Antibody variants against a Streptosporangium anti-sigma factor antagonist

The target is an anti-sigma factor antagonist from Streptosporangium, or one domain of it: MTRLSVTVSDHSQFSVVSLIGDLDKLSAPQFEEALAGLLTQGRVRIIIDTAGLGFCDSTGVWALLTTMRRAYEQNGWLRLAGVHGFLGRLLELTRLGEAFPIDPDVGESLRQASAGSVSAS

The starting antibody Fv, numbered sequentially along each chain, is: VH: EVQLVQSGAEVKKPGSSVKVSCKASGGTFSRSHFSWVRQAPGQGLEWMGVIIVSSGTTNYAQKFQGRVTITADESTSTAYMELSSLRSEDTAVYYCARFLIEKLLVTFKFYWGQGTLVTVSS VL: NFMLTQPHSVSESPGKTVTISCTRSSGDIDDTFVQWYQQRPGSAPTTVIYDNNKRPSGVPDRFSGSIDSSSNSASLTISGLKTEDEADYYCQSYDFFNLILVFGGGTKLTVL

The two are predicted to dock like this:
Amino acid sequence: MTRLSVTVSDHSQFSVVSLIGDLDKLSAPQFEEALAGLLTQGRVRIIIDTAGLGFCDSTGVWALLTTMRRAYEQNGWLRLAGVHGFLGRLLELTRLGEAFPIDPDVGESLRQASAGSVSAS
Amino acid sequence: EVQLVQSGAEVKKPGSSVKVSCKASGGTFSRSHFSWVRQAPGQGLEWMGVIIVSSGTTNYAQKFQGRVTITADESTSTAYMELSSLRSEDTAVYYCARFLIEKLLVTFKFYWGQGTLVTVSS
Amino acid sequence: NFMLTQPHSVSESPGKTVTISCTRSSGDIDDTFVQWYQQRPGSAPTTVIYDNNKRPSGVPDRFSGSIDSSSNSASLTISGLKTEDEADYYCQSYDFFNLILVFGGGTKLTVL
Repeated sequence: MTRLSVTVSDHSQFSVVSLIGDLDKLSAPQFEEALAGLLTQGRVRIIIDTAGLGFCDSTGVWALLTTMRRAYEQNGWLRLAGVHGFLGRLLELTRLGEAFPIDPDVGESLRQASAGSVSAS
Repeated sequence: EVQLVQSGAEVKKPGSSVKVSCKASGGTFSRSHFSWVRQAPGQGLEWMGVIIVSSGTTNYAQKFQGRVTITADESTSTAYMELSSLRSEDTAVYYCARFLIEKLLVTFKFYWGQGTLVTVSS
Repeated sequence: NFMLTQPHSVSESPGKTVTISCTRSSGDIDDTFVQWYQQRPGSAPTTVIYDNNKRPSGVPDRFSGSIDSSSNSASLTISGLKTEDEADYYCQSYDFFNLILVFGGGTKLTVL
């Protein structure tokens, strides 16, 4: 069993990436590889559903930040949905939560993305 | 564009205090971490401390704990560093350095003030 | 807390390539972005590399930055070395989770 389950659901204009488990030093390479695959395919509009994360450390936040930068550089966007727990505390401590577009749940992210938004704000 | 303008040079006596200002323009001031860094003649860059503007949270290097106070004033977009109980070895150029959190893109490129020479002489 | 360690000095001939290392003492170099500054005598430091490998506008492409995870270090590489490159060079990272700005001790580059 992996420490992190990464599930990708492709929609016509964006991808939903659902995370279950721990996003940390050991699992971040798995997450980064999956996201690099999407970005290479031109899937540059991304919703990360974090509702299933049980743990996140600074390496996990770093992986989210670097992925967002890569999407932005390719004229895409990245949104976080369902931020809570360790991830929420780390984003608040660093104030990086102000940099990420954060939705309360994936349902809201879907409404935002389905309205034709190309911006993560 | 982002600019940081510091207050002018100061000459101080041992035992006194100095307060250096750093006026920021560009970007959202509350999305800043301001660090203060000094450089004594012939020496390297020495970090003194940082403030997160939005929360007022500070962290000071051990060496300066108890002598340094870093503050920020959102109404004037100005960060301050006050160093007390000055000694001759506090003679240095003092820099403010800004880490600015921009929406949708975070870069670790710091923006620097021009530096403020503080001379402590008896 | 961690330290960034640089060689005290390096030297090389014009036209050659020099690499200045910056080794992180604890924690992973991959968990930060490294900045590099050039400082000529009597002047303020200026940024030559940020975010590990990016150049500000106006910095020649002969300046490059890299990360080596296996040695836990960052490197500044200057190719086609010119006499005007003679300066002090500092690496820097920001541990924004612990609110600590860390500088290397500086490296004096001499162009002979």

Every structure and every effect on binding described here is computed, not measured.

Is light D30N, in CDR-L1, predicted to strengthen or weaken binding to the target?

Result: Neither; predicted binding stays about the same, and the starting design remains the parent. Light Asp30 makes a backbone hydrogen bond to target Trp62, whereas asparagine only grazes that residue. The acidic side chain seems dispensable.

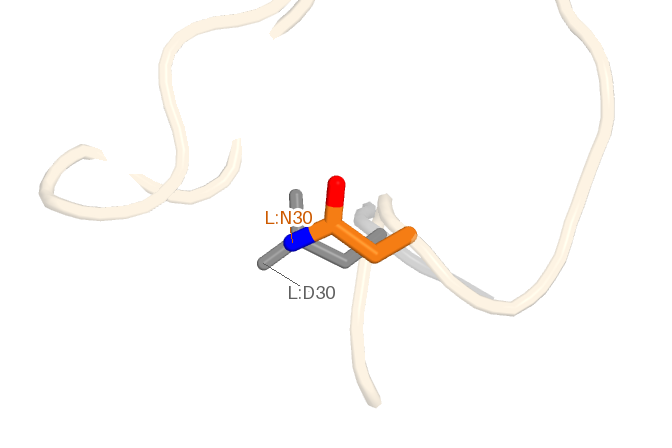
Light D30N, with the old side chain gray and the new one orange; target residues, blue in other close-ups, are too distant to draw. The close-ups each come from a single predicted structure, whose polar contacts are dashed; some don't hold up in repeat predictions, and the text doesn't count them.

Rank light F97N, in CDR-L3, against the parent: which binds more strongly?

Result: The parent is predicted to bind more strongly. Light Phe97 rests against target Ser58, Val61, Leu90 and Thr94, and a small polar amide probably suits this partly hydrophobic patch poorly. The variant cannot be placed reliably on the target, so its contacts are unknown.

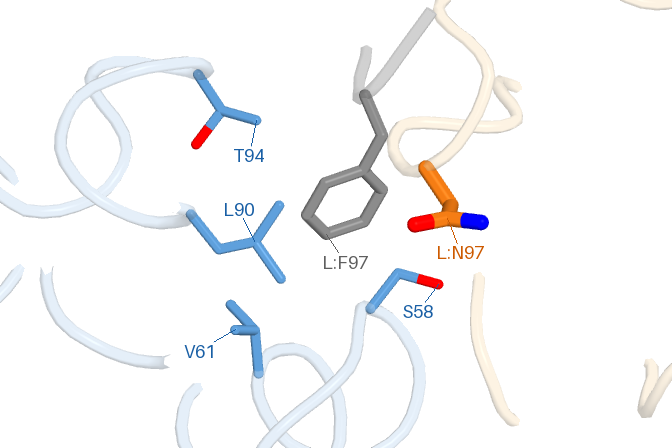
Light F97N beside target Ser58, Val61, Leu90 and Thr94.

In which direction does light D30R shift affinity?

Result: Downward; predicted affinity drops. No trustworthy model shows what becomes of the bond to target Trp62. Since neutral asparagine is tolerated here, arginine's bulk or positive charge is a likelier cause than the loss of the acid.

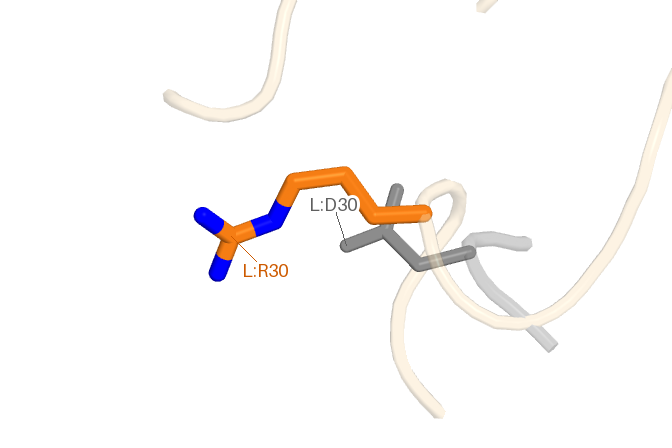
Light D30R, with no target residue near enough to draw.

Does heavy I101S, in CDR-H3, strengthen or weaken binding?

Result: It is predicted to weaken it. Heavy Ile101 lies against target Arg95 and Ala99. The variant's binding geometry is uncertain, but serine presumably offers too little nonpolar surface to cover the alanine and the aliphatic stem of the arginine.

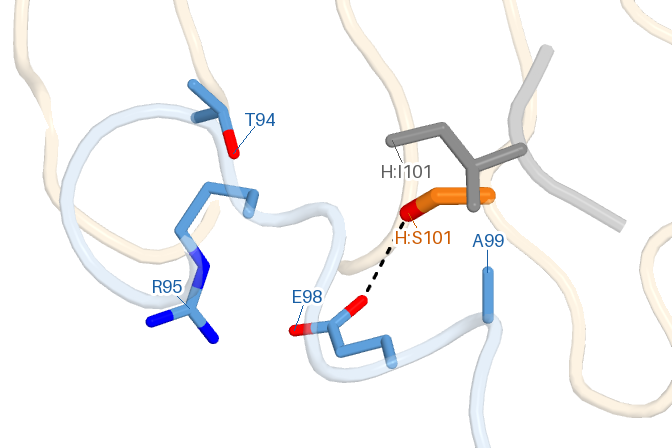
Heavy I101S with target Thr94, Arg95, Glu98 and Ala99.

Which binds more strongly, the parent or a variant combining heavy L104G and F108L, both in CDR-H3, with light F97V?

Result: The variant is predicted to be stronger and becomes the parent. Heavy Gly104 gives up leucine's contacts with target Tyr72, Pro101 and Ala120 but keeps the main-chain hydrogen bond with target Ala99. Heavy Leu108 meets target Arg69, where phenylalanine met Trp62 and Leu65. Light Val97 keeps target Ser58 and Val61, trading Leu90 and Thr94 for Trp62. These contacts do not readily explain the gain, and no single substitution can be credited.

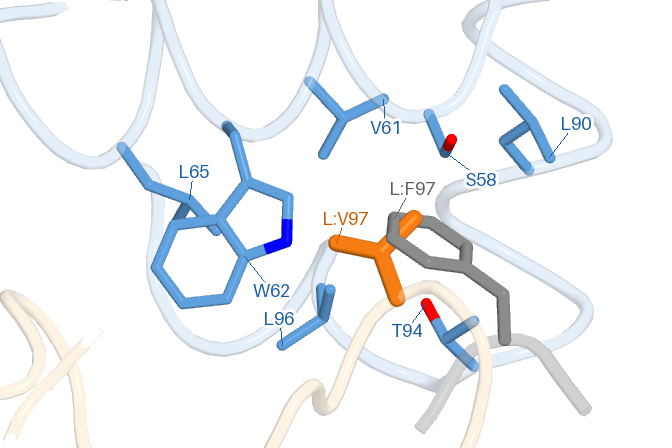
Light F97V among target Ser58, Val61, Trp62, Leu90 and Thr94.

Which way does heavy V106F, also in CDR-H3, move affinity?

Result: Upward; computed affinity rises, and the substitution is carried forward. Heavy Val106 only brushes target Arg69 and Tyr72. Phenylalanine reaches the helical target residues Trp62 and Leu65 and adds a backbone hydrogen bond to target Arg69. The large ring plausibly covers hydrophobic surface that heavy Phe108 once occupied. Nearby, light Asp51 gains packing against target Arg69 as heavy Leu108 loses it.

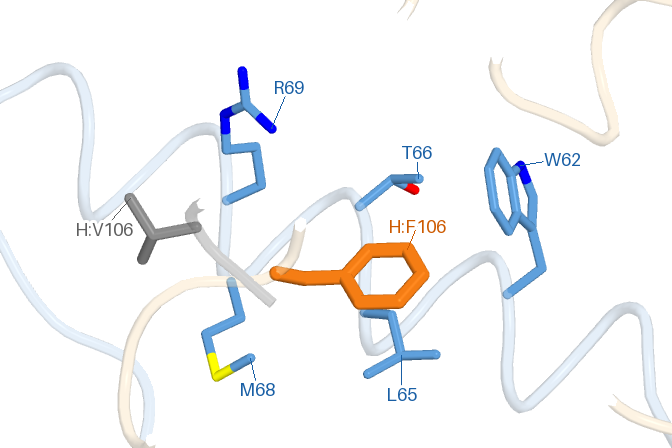
Heavy V106F, with the old binder laid onto the new pose, near target Trp62, Leu65 and Arg69.

Do heavy I52L, in CDR-H2, and light D28K, in CDR-L1, together strengthen or weaken binding?

Result: They are predicted to weaken it greatly. In the parent, heavy Ile52 sits against target Thr94 and Arg95, and light Asp28 is just within reach of target Lys25. Leucine branches differently and lysine brings like charges together. Either could hurt, but there is no dependable structure of the variant, and their effects cannot be separated.

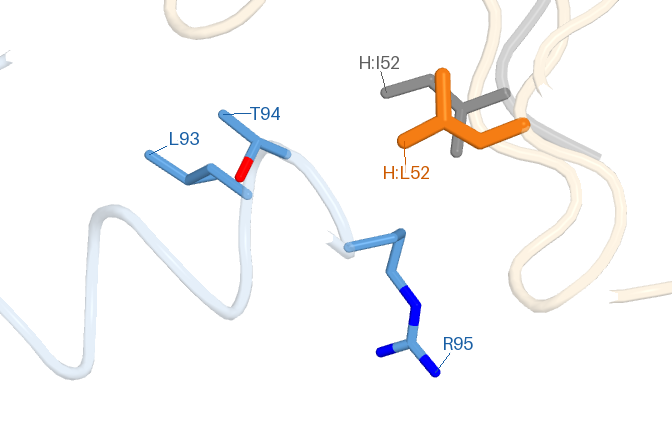
Heavy I52L next to target Leu93, Thr94 and Arg95.

Rank heavy G104E against the parent: which binds more strongly?

Result: The parent, by a wide predicted margin. Heavy Gly104 bonds backbone to backbone with target Ala99, while the glutamate variant finds no convincing placement. Leucine also makes this bond, so size alone is an unlikely explanation. A charged group may be costly beside this largely nonpolar part of the target.

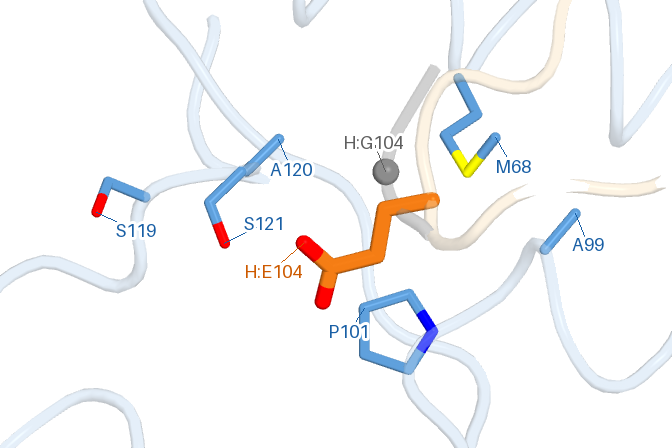
Heavy G104E near target Met68, Ala99, Pro101 and Ala120.

In which direction do heavy S54A, in CDR-H2, and light V97F shift affinity?

Result: Upward; affinity is expected to rise, and both pass into the parent. Heavy Ala54 replaces serine's hydrogen bond to target Arg95 with packing against it. Light Val97 by now touches only target Ser58, whereas the restored phenylalanine also spans Val61, Leu90 and Thr94. Fuller nonpolar coverage is a reasonable explanation, though each substitution's share is unknown.

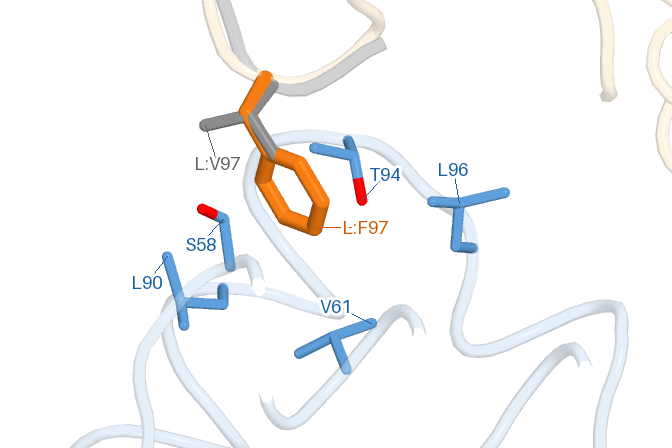
Light V97F with target Ser58, Val61, Leu90, Thr94 and Leu96.

Does pairing heavy I101N with light T32M, in CDR-L1, strengthen or weaken binding?

Result: Predicted binding weakens sharply. Heavy Ile101 nestles among target Arg95, Leu96, Glu98 and Ala99, while asparagine offers only a hydrogen bond to the backbone of that arginine. Heavy His33, Ala54 and Phe99 also lose contacts along this stretch. Light Met32 engages target Trp62 more than threonine does. The lost isoleucine packing is the likelier culprit, in line with heavy I101S, but is not isolated here.

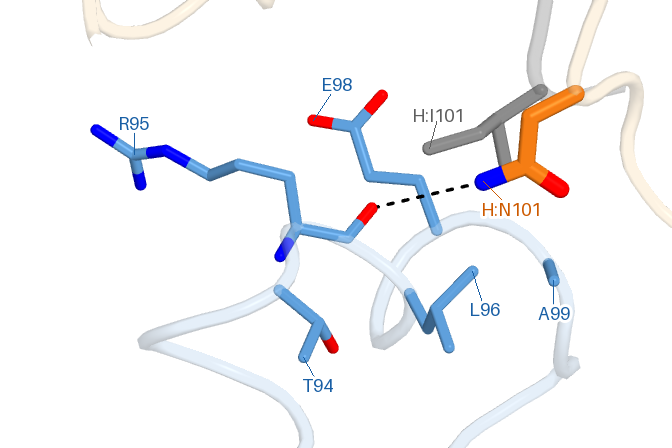
Heavy I101N beside target Thr94, Arg95, Leu96, Glu98 and Ala99.

Which binds more strongly, the parent or a variant with heavy E102V, light D31K and light F97L?

Result: Neither; they are modelled as equivalent, and the parent stays. Heavy position 102, in CDR-H3, hardly meets the target with either side chain. In CDR-L1, light Lys31 leans on target Trp62 in place of aspartate's salt bridge to target Lys25, and light Asp28 loses its bridge too. Light Leu97 retains only target Ser58. The contacts leave unexplained why these losses cost so little.

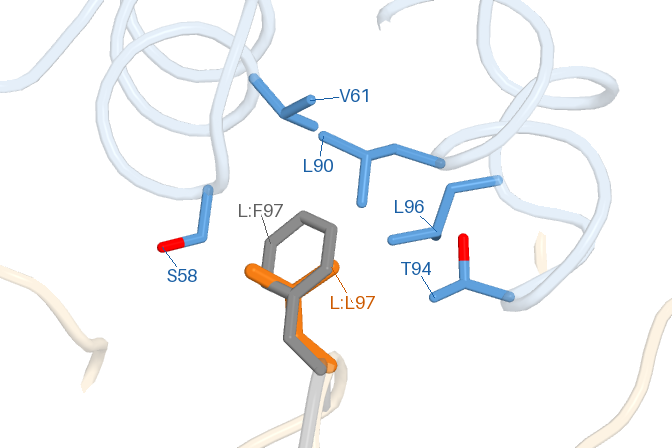
Light F97L facing target Ser58, Val61, Leu90, Thr94 and Leu96.

Which way does light F96V, in CDR-L3, move affinity?

Result: Upward; predicted affinity rises, making this variant the parent. Light Phe96 contacts target Trp62, Leu65 and Leu96, and valine keeps only the last. However, neighbouring light Phe97 now reaches target Trp62 and Leu96, which suggests that the smaller residue gives the adjacent ring room to settle.

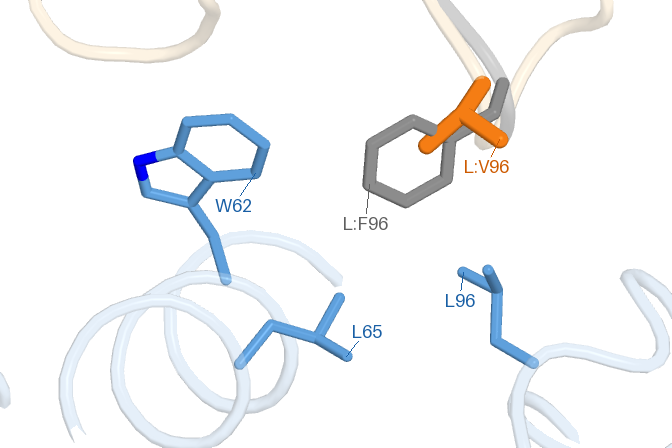
Light F96V with target Trp62, Leu65 and Leu96.

Do heavy I52T, heavy T107Y and light D51Q together strengthen or weaken binding?

Result: They are predicted to weaken it severely, and no reliable complex emerges. Threonine is smaller and more polar than heavy Ile52, which contacts target Thr94 and Arg95. Glutamine cannot form the salt bridge from light Asp51, in CDR-L2, to target Arg69. Tyrosine adds bulk where heavy Thr107, in CDR-H3, skims the same arginine. Any of these could contribute.

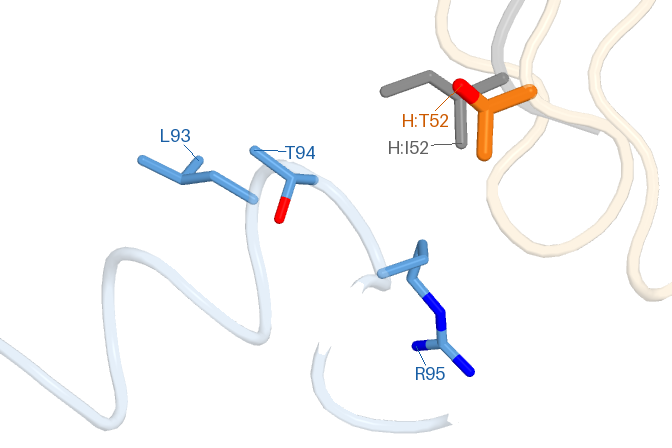
Heavy I52T, with the variant laid onto the earlier design's pose, near target Leu93, Thr94 and Arg95.

Rank light D30N against the present parent: which binds more strongly?

Result: Neither; their predicted binding is similar, and the substitution is not kept. As before, the backbone hydrogen bond to target Trp62 fades to a marginal touch. Heavy Lys103 picks up a contact with target Phe100, with no evident net benefit.

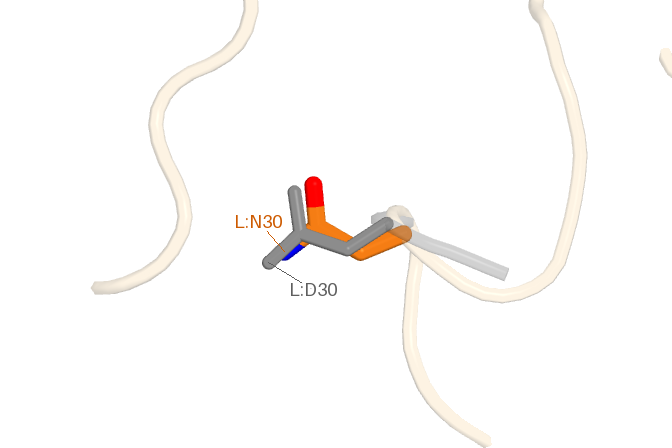
Light D30N, with no target residue within drawing range.

In which direction does light F33S, in CDR-L1, shift affinity?

Result: Neither direction; computed affinity is about unchanged, and the parent stands. Light Phe33 lies on target Trp62 and Thr66, while serine contacts only the tryptophan. Heavy Ile101 also slips off target Arg95. The aromatic ring at light position 33 apparently is not essential.

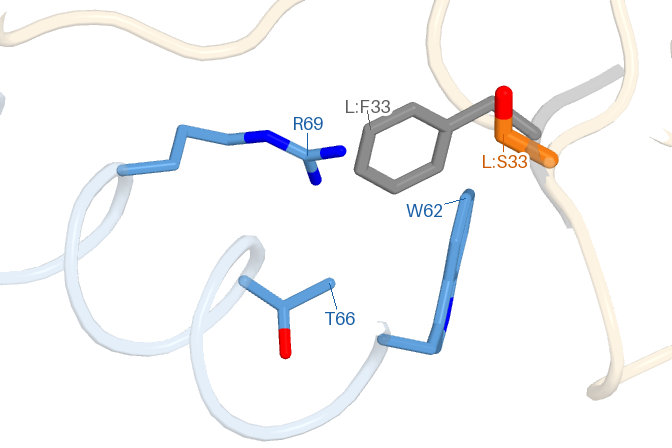
Light F33S beside target Trp62, Thr66 and Arg69.

Is light F33Q predicted to strengthen or weaken binding?

Result: It is predicted to weaken it, so light Phe33 stays. Like serine, glutamine keeps target Trp62 and loses Thr66, so that loss does not explain the difference. Elsewhere, heavy Ile52 parts from target Arg95, while heavy Phe106 gains target Leu96 and light Phe97 gains target Thr94. A longer polar side chain may be harder to accommodate, but the contacts do not settle it.

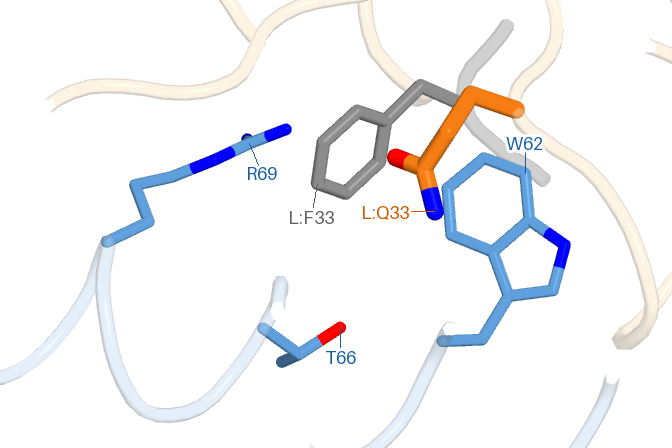
Light F33Q beside target Trp62, Thr66 and Arg69.

The best design overall is the parent formed by light F96V, and it is predicted to bind far better than the start. It also carries heavy S54A, L104G, V106F and F108L, with light position 97 back at phenylalanine.

Its sequence is: VH: EVQLVQSGAEVKKPGSSVKVSCKASGGTFSRSHFSWVRQAPGQGLEWMGVIIVASGTTNYAQKFQGRVTITADESTSTAYMELSSLRSEDTAVYYCARFLIEKGLFTLKFYWGQGTLVTVSS VL: NFMLTQPHSVSESPGKTVTISCTRSSGDIDDTFVQWYQQRPGSAPTTVIYDNNKRPSGVPDRFSGSIDSSSNSASLTISGLKTEDEADYYCQSYDVFNLILVFGGGTKLTVL

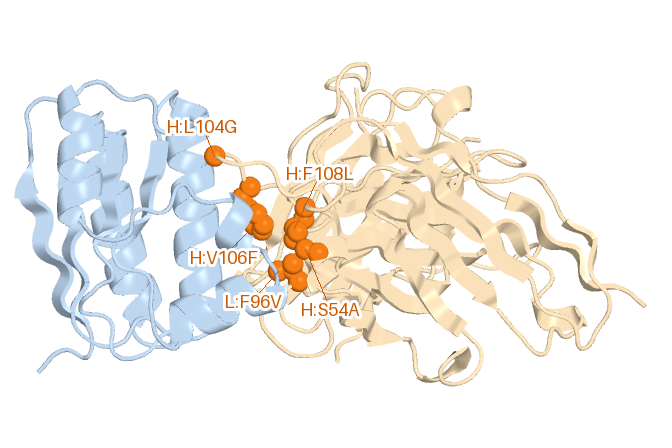
The whole final complex, with the target pale blue, the binder pale orange and side chains that differ from the start as orange spheres.

Against this target, the predictions favor well-fitted hydrophobic side chains on two neighbouring surfaces. On the helical face around target Val61, Trp62 and Leu65, they favor an aromatic ring at heavy position 106 and a nonpolar residue at light position 97, phenylalanine in the best design, with a compact valine beside it at light position 96. Along target Thr94 to Ala99, they favor isoleucine at heavy position 101. Heavy Ile52, Ala54 and Gly104, whose backbone pairs with target Ala99, also appear to suit this stretch, though most of that evidence comes from combined substitutions.

Around these surfaces, the best model pairs light Asp28 and Asp31 with target Lys25, light Asp51 with target Arg69, light Lys54 with target Glu73, and heavy Arg31 with target Glu98. None of these salt bridges is tested alone, and one variant loses those to target Lys25 at no clear cost. The predictions disfavor small polar residues at heavy position 101 and light position 97, glutamate at heavy position 104, arginine at light position 30 and glutamine at light position 33. Bulk is favored only where it fits: exchanging valine and phenylalanine improves predicted binding in opposite directions at heavy position 106 and light position 96.